Side-chain requirements of a nanobody directed at a four-helix bundle protein

The target is a four-helix bundle protein from Bacteroidota, possibly one domain of a longer chain. The site is largely helical and brings together the N-terminus, a central stretch and residues near the C-terminus.

Target sequence: MEKIEFIKQFKNRTKKLSVDIILMYNTLKKTEATKVIGYQIIKSATSTAANYRASCISRSKKEFYSKISITVEEADETVFWLEILRDSELASRKIIDPLLKEAEEIVKVVSKARKNTSFD

The binder is a nanobody (VHH) of 120 residues, with the starting sequence: DVQLVESGGGLVQAGGSLRLSCAASGFIDSQDAMYWGRQAPGKGREWVSFIWELFDYTAYASSVKGRFTISRDNAKNTLYLQMNNLKPEDTALYYCAKSWGVISDEIDSWGQGTQVTVSS

A model of the two together, with the target as the first chain:
Amino acid sequence: MEKIEFIKQFKNRTKKLSVDIILMYNTLKKTEATKVIGYQIIKSATSTAANYRASCISRSKKEFYSKISITVEEADETVFWLEILRDSELASRKIIDPLLKEAEEIVKVVSKARKNTSFD
Amino acid sequence: DVQLVESGGGLVQAGGSLRLSCAASGFIDSQDAMYWGRQAPGKGREWVSFIWELFDYTAYASSVKGRFTISRDNAKNTLYLQMNNLKPEDTALYYCAKSWGVISDEIDSWGQGTQVTVSS
Repeated sequence: MEKIEFIKQFKNRTKKLSVDIILMYNTLKKTEATKVIGYQIIKSATSTAANYRASCISRSKKEFYSKISITVEEADETVFWLEILRDSELASRKIIDPLLKEAEEIVKVVSKARKNTSFD
Repeated sequence: DVQLVESGGGLVQAGGSLRLSCAASGFIDSQDAMYWGRQAPGKGREWVSFIWELFDYTAYASSVKGRFTISRDNAKNTLYLQMNNLKPEDTALYYCAKSWGVISDEIDSWGQGTQVTVSS
């Protein structure tokens, strides 16, 4: 009910970020720099979504912790690459700022879940 | 499975406040979600509030949002519902419930309920 609704909404949220990042990349001038960064950020964003989904079907606390930890790492890497695009001015701040805010919020959510997972 | 026992119900005038407690017989894991539900005379059960410590997430039915607050005290294995600005429409048997694990919205424990009666 509310638990499943939260899980569904957050799956959609991470997937939407991945899609929005792909769409953002499609608007960039294609240089060696933007191609390298584009590969990295698309990989980390889609890995965030995939590992979050995997954490939701975990069969143990240890498995959940492992998957959510990867999710945290990939989400944080996505934040990093967005900052690189913003600070290098390879993408406009108008496009980057909402993506960066969303990626940072995703990091906060999955970091709480990792922190709150305890092993007896 | 844990046993859940509600207390703190009673008769209160409209505009008043009550705090309900739900004592658990054992540890409630952060991956398990906790609910408050209610059933008014001659009506079906409805959910009232939801807390999921794993994601530090709470949710409320629209009819109680802004008036009710759900919380947990893990040291006491107790769930609370602070009910403010009570209305006659809030008159019901209030019960707590627990779902297990990350992927299930199945309720594995129910309390017997505590009566709340709000007079005009």

Numbering is sequential along each chain and follows no antibody scheme. Initially, the binder's CDR1 loop meets target Lys61 and Asn116, CDR2 covers a hydrophobic surface around target Phe6 and Ala113, and CDR3 spans target Lys3, Cys56 and Phe64. All structures and outcomes described here are computational predictions of the interface, not measurements. Each candidate is built from and compared with the running best, which begins as the starting design.

1. With p.Trp100Phe in CDR3, the binder is predicted to track the running best closely. Both residues hydrogen-bond to target Lys3 through the backbone, which probably explains why ring size matters little. The change is not retained.

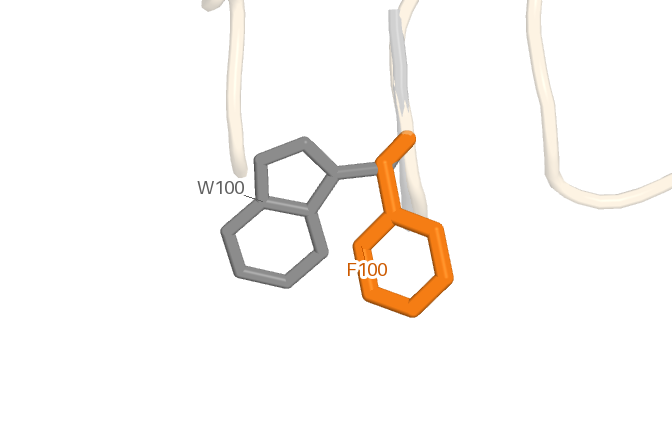
The p.Trp100Phe change, with the old side chain gray and the new one orange; target residues, blue in close-ups, are too distant to be drawn. The close-ups each come from a single predicted structure, whose polar contacts are dashed; a bond that most other predictions lack is treated as absent in the text.

2. The pairing of p.Leu54Trp and p.Tyr57Ile in CDR2 is computed to be highly unfavorable for binding. Binder Leu54 normally rests against target Phe64 and Ala113 and bonds through its backbone to target Asn116, while binder Tyr57 covers target Phe6. The altered binder cannot be placed reliably, so crowding by tryptophan and loss of the tyrosine ring are only possible explanations. Both changes are discarded.

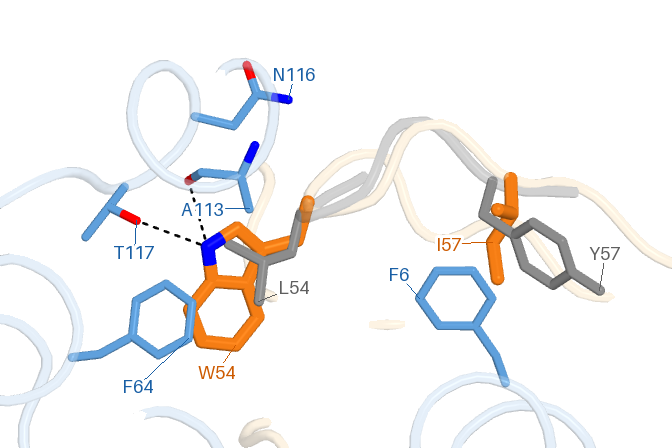
The p.Leu54Trp and p.Tyr57Ile changes, with target Phe6, Phe64, Ala113 and Asn116.

3. The predicted outcome of p.Ile103Val in CDR3 is no real change in binding. Valine meets target Cys56 and Ile57 just as isoleucine does, suggesting that the extra carbon is dispensable. The running best keeps Ile103.

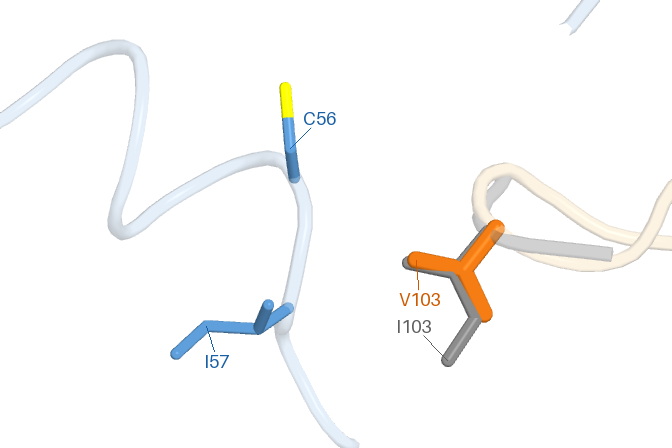
The p.Ile103Val change beside target Cys56 and Ile57.

4. Together, p.Gly101Trp and p.Ile103Leu in CDR3 leave modelled affinity about the same. Tryptophan gives up glycine's backbone hydrogen bond to target Lys3 and lies against target Ser60, Lys61 and Phe64; leucine stays with target Cys56 but exchanges Ile57 for Ile7. Binder Val102 leaves target Phe64 and takes up a backbone bond to Lys3, and binder Gln31 gains a hydrogen bond to target Lys61. Gains and losses appear to cancel, and neither change is kept.

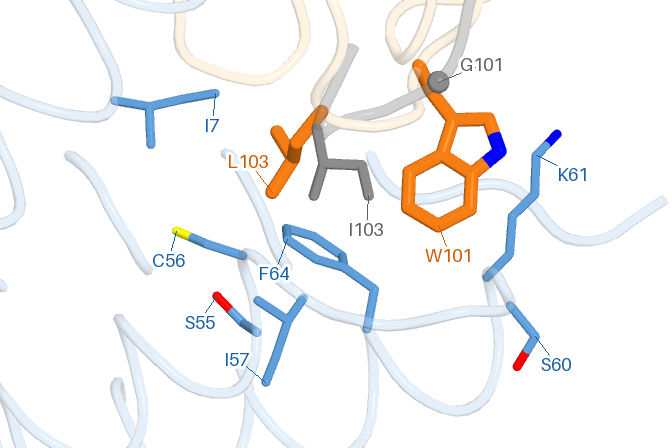
The p.Gly101Trp and p.Ile103Leu changes among target Ile7, Cys56, Ile57, Ser60, Lys61 and Phe64.

5. As for p.Trp52Gln in CDR2, the binder is expected to hold the target far more loosely. The tryptophan spans target Lys3, Phe6 and Ile7, whereas the glutamine variant has no dependable bound arrangement. A smaller, polar amide probably cannot replace a broad ring on this largely nonpolar surface. Trp52 stays.

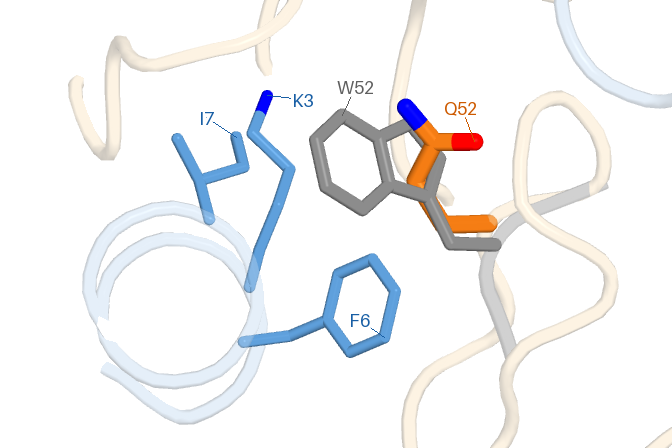
The p.Trp52Gln change, with target Lys3, Phe6 and Ile7.

6. As long as p.Phe55Met is included in CDR2, the binder is predicted to underperform the running best. Methionine preserves contact with target Phe6, Tyr52 and Ala113 but loses Val109, suggesting that a flexible chain fills this hydrophobic patch less well than a ring. New contacts of binder Gln31 with target Lys61 and binder Leu54 with target Asn116 do not compensate, and the change is dropped.

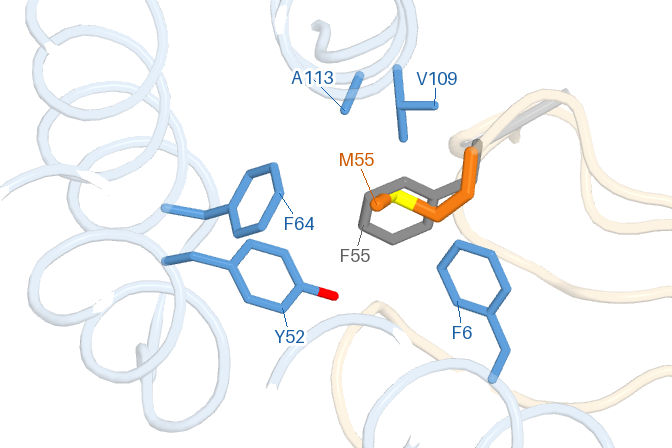
The p.Phe55Met change among target Phe6, Tyr52, Val109 and Ala113.

7. At the same position, p.Phe55Tyr is computed to be favorable for binding. Tyrosine retains the ring's contacts with target Phe6, Val109 and Ala113, reaches Ile7, and forms a hydrogen bond with target Tyr52, which phenylalanine only leans against. The hydroxyl seems to find a polar partner without sacrificing hydrophobic fit. This candidate becomes the running best.

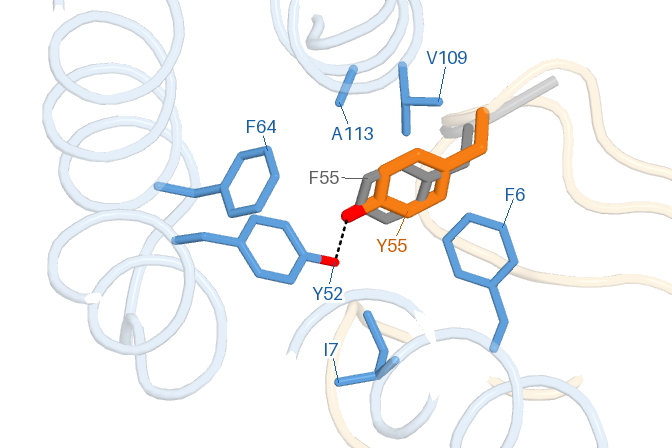
The p.Phe55Tyr change among target Phe6, Ile7, Tyr52, Val109 and Ala113.

8. The modelled outcome of p.Ser30Ile in CDR1 is a loss of binding. Serine touches target Asn116 and hydrogen-bonds to its backbone; isoleucine remains in contact but has no hydroxyl to make the bond. That missing bond is the likely cost, and Ser30 is retained.

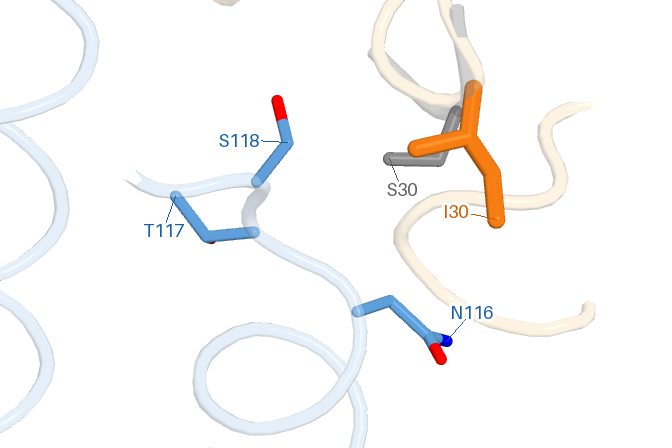
The p.Ser30Ile change beside target Asn116, Thr117 and Ser118.

9. The p.Phe50Asn change in CDR2 compromises predicted affinity. Phenylalanine lies along target Glu2 and Lys3, whereas asparagine merely grazes Met1. Binder Tyr57 gains a hydrogen bond to the target Met1 backbone and binder Gln31 meets target Lys61, but these apparently cannot replace the lost nonpolar contact. The change is set aside.

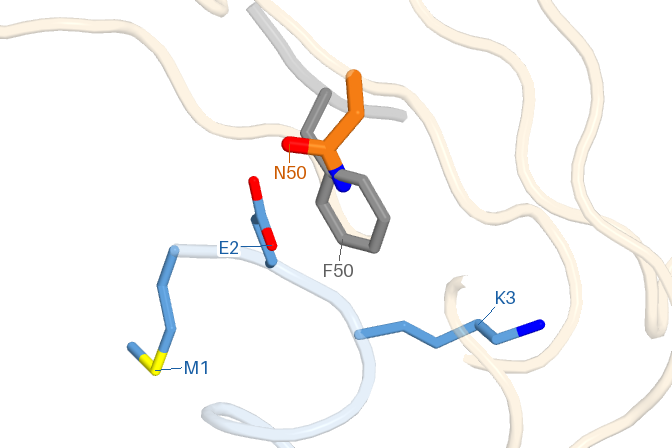
The p.Phe50Asn change, with target Met1, Glu2 and Lys3.

10. In the case of p.Trp52Tyr in CDR2, the binder is expected to bind more loosely. Tyrosine touches target Lys3, Phe6 and Ile7 as tryptophan does, so the contacts alone do not explain the decline. The larger indole may cover them more completely, and it remains in place.

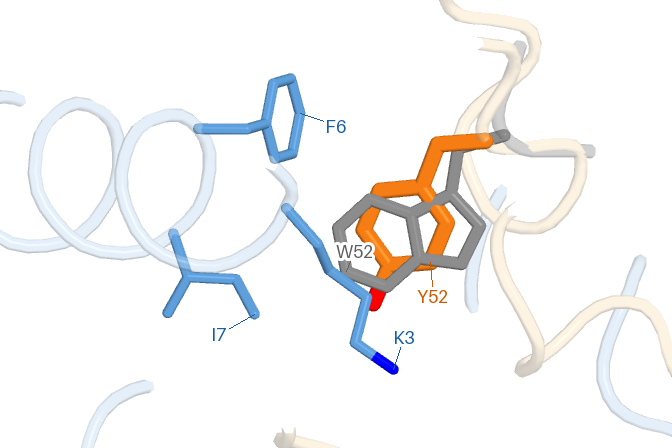
The p.Trp52Tyr change beside target Lys3, Phe6 and Ile7.

11. With p.Ser30Asp in CDR1 and p.Leu54Phe in CDR2, the binder is predicted to fall far below the running best. Both original residues hydrogen-bond to target Asn116, and the leucine also fits against target Phe64 and Ala113. No trustworthy placement emerges for the variant. A carboxylate near the target backbone or a bulky ring in leucine's place could be responsible, and neither is adopted.

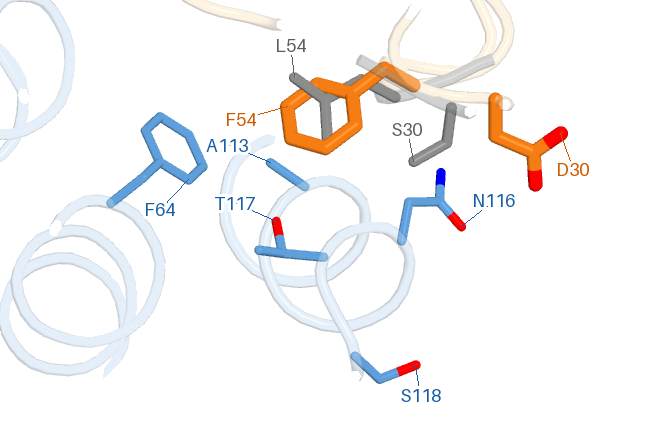
The p.Ser30Asp and p.Leu54Phe changes, with target Phe64, Ala113 and Asn116.

12. The combination of p.Trp100Phe and p.Ser104Asp in CDR3 is computed to be favorable. Both positions keep their backbone hydrogen bonds to target Lys3. Elsewhere, binder Tyr35 gains contact with target Met1 and a hydrogen bond to the Glu2 backbone, and binder Ile103 gains contact with target Ile57. Aspartate may complement the lysine's positive charge, and p.Trp100Phe alone is neutral in candidate 1, but p.Ser104Asp is not tested separately. The pair is carried forward in the new running best.

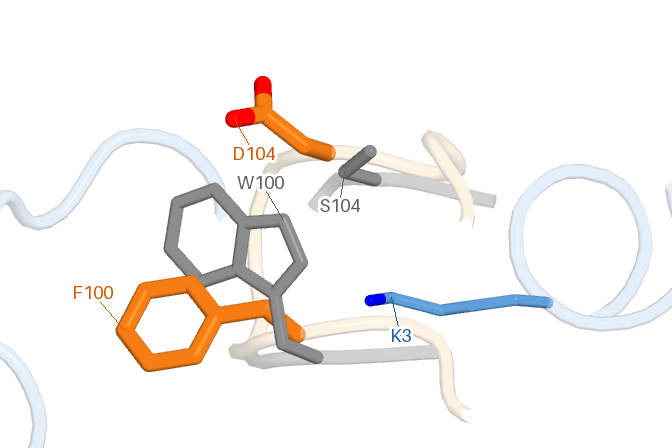
The p.Trp100Phe and p.Ser104Asp changes, with target Lys3.

13. The predicted outcome of p.Gly101Pro in CDR3 is a large loss of binding. Glycine's backbone hydrogen bond to target Lys3 gives way to a marginal touch, and binder Val102 loses target Phe64. Tryptophan is tolerated here in candidate 4, where replacement contacts form, so proline's constrained backbone is a likelier cause than its size. Gly101 stays.

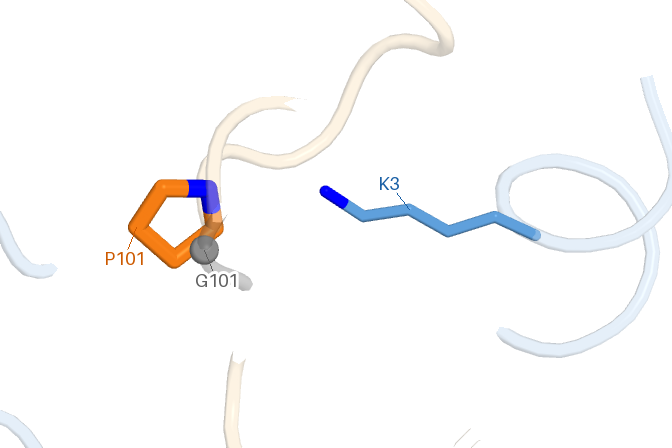
The p.Gly101Pro change beside target Lys3.

14. The p.Gln31Phe change in CDR1 boosts modelled affinity. Glutamine contacts only target Lys61, whereas phenylalanine also reaches Phe64 and Thr117. The ring plausibly suits both the lysine's hydrocarbon stem and the neighboring aromatic surface. Binder Tyr55 and Val102 also gain contact with target Ile7 and Cys56, respectively, and the candidate becomes the running best.

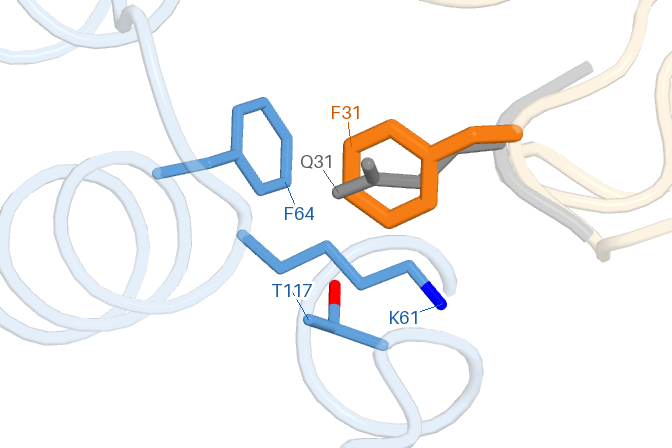
The p.Gln31Phe change among target Lys61, Phe64 and Thr117.

15. Regarding p.Asp105Trp in CDR3, the binder is expected to bind much more loosely. Aspartate sits against target Lys3 and Ile4 and hydrogen-bonds to their backbone, a role that suits a carboxylate near the start of a helix. Tryptophan keeps only the Ile4 contact. The lost bonds probably outweigh a new contact between binder Ile103 and target Cys56, and the change is rejected.

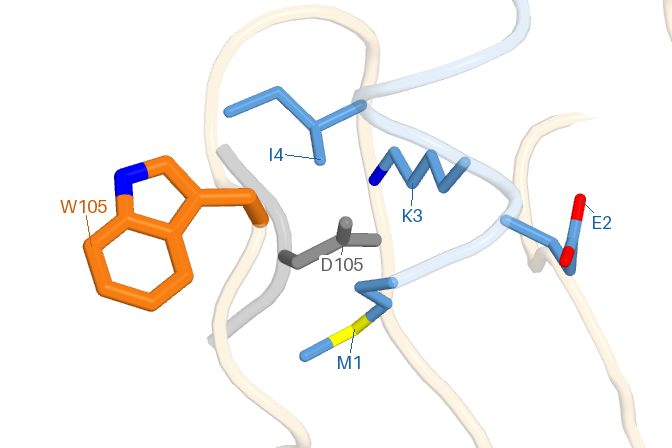
The p.Asp105Trp change, with target Met1, Glu2, Lys3 and Ile4.

16. With p.Phe50Ile in CDR2, the binder is predicted to stay close to the running best. Isoleucine keeps target Lys3 but loses Glu2. Elsewhere, binder Asp56 gains a salt bridge to target Lys112, binder Asp29 settles against target Lys61, binder Phe31 exchanges target Thr117 for Ser60, and binder Trp52 loses target Phe6. Comparison with asparagine suggests that nonpolar bulk matters more here than aromaticity. The running best keeps Phe50.

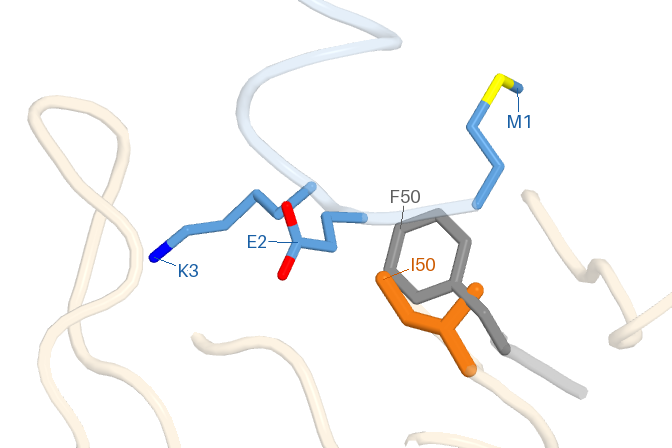
The p.Phe50Ile change beside target Met1, Glu2 and Lys3.

17. Combining p.Leu54Val in CDR2 with p.Asp104Gly in CDR3 is computed to be strongly unfavorable. Valine keeps its hold on target Asn116 but no longer reaches Phe64 or Ala113; glycine preserves the backbone bond to target Lys3 but removes a charge. Hydrogen bonds from binder Tyr35 and the Ser99 backbone to target Lys3 vanish, as does that from binder Asp56 to target Asn116. New links from binder Phe31, Asp56 and Val102 to target Lys3, Lys112 and Ser60, respectively, do not compensate. Either change could be responsible, and both are discarded.

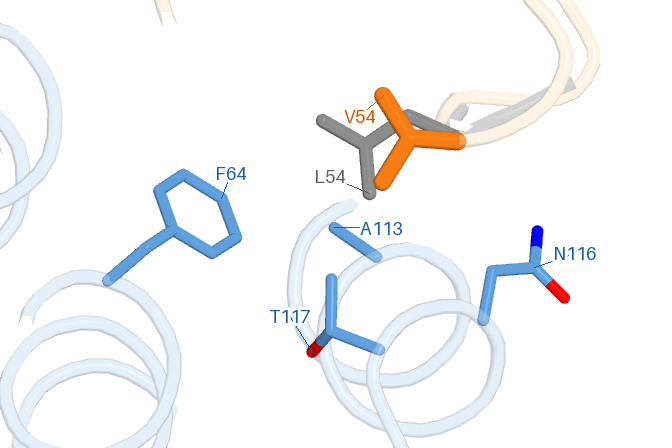
The p.Leu54Val change, with target Phe64, Ala113, Asn116 and Thr117.

18. The modelled outcome of p.Gly101Glu with p.Asp105Trp in CDR3 is a large loss of binding. Glutamate maintains the backbone bond to target Lys3, but tryptophan again forfeits aspartate's hydrogen bonds and touches only target Ile4. Binder Ser99 also loses its bonds to target Lys3, and binder Val102 leaves target Cys56. Since p.Asp105Trp is very damaging alone, little can be inferred about glutamate. Neither change is kept.

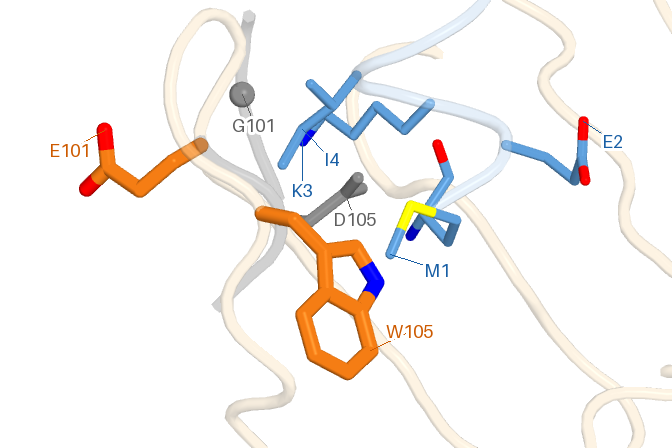
The p.Gly101Glu and p.Asp105Trp changes, with target Met1, Glu2, Lys3 and Ile4.

The best design overall is candidate 14, which carries p.Gln31Phe, p.Phe55Tyr, p.Trp100Phe and p.Ser104Asp. It is predicted to bind far better than the starting design, and its interface is modelled with confidence.

Final sequence: DVQLVESGGGLVQAGGSLRLSCAASGFIDSFDAMYWGRQAPGKGREWVSFIWELYDYTAYASSVKGRFTISRDNAKNTLYLQMNNLKPEDTALYYCAKSFGVIDDEIDSWGQGTQVTVSS

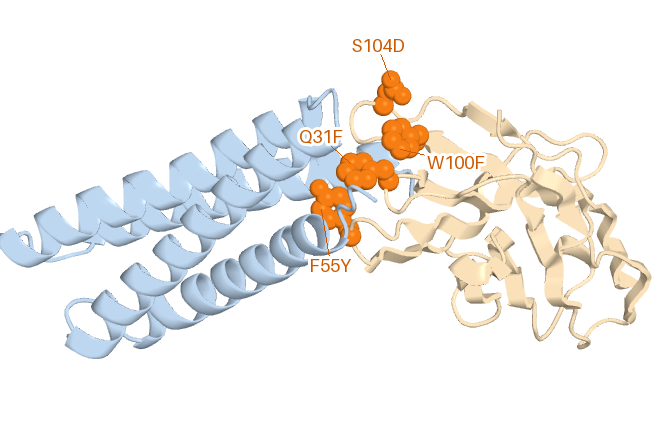
The whole final complex, with the target pale blue, the binder pale orange and the side chains that differ from the start as orange spheres.

Against this target, the predictions favor well-fitted hydrophobic side chains in CDR1 and CDR2. Binder position 52 does best with tryptophan over target Lys3, Phe6 and Ile7, position 55 with a tyrosine that can hydrogen-bond to target Tyr52, and position 31 with phenylalanine against target Lys61 and Phe64. Binder position 50 accepts phenylalanine or isoleucine, and position 103 tolerates modest aliphatic variation. Leucine is the safest choice at binder position 54, although its replacements are tested only alongside other changes.

The predictions also favor polar anchors at both ends of the target chain: binder Ser30 at the backbone of target Asn116, binder Asp105 at the backbone of target Lys3 and Ile4, and a CDR3 backbone that bonds to target Lys3, preferably carrying Phe100 and Asp104 together. They disfavor smaller side chains at binder position 52, methionine at 55, asparagine at 50, proline at 101, and hydrophobic bulk in place of the hydrogen-bonding side chains at 30 and 105.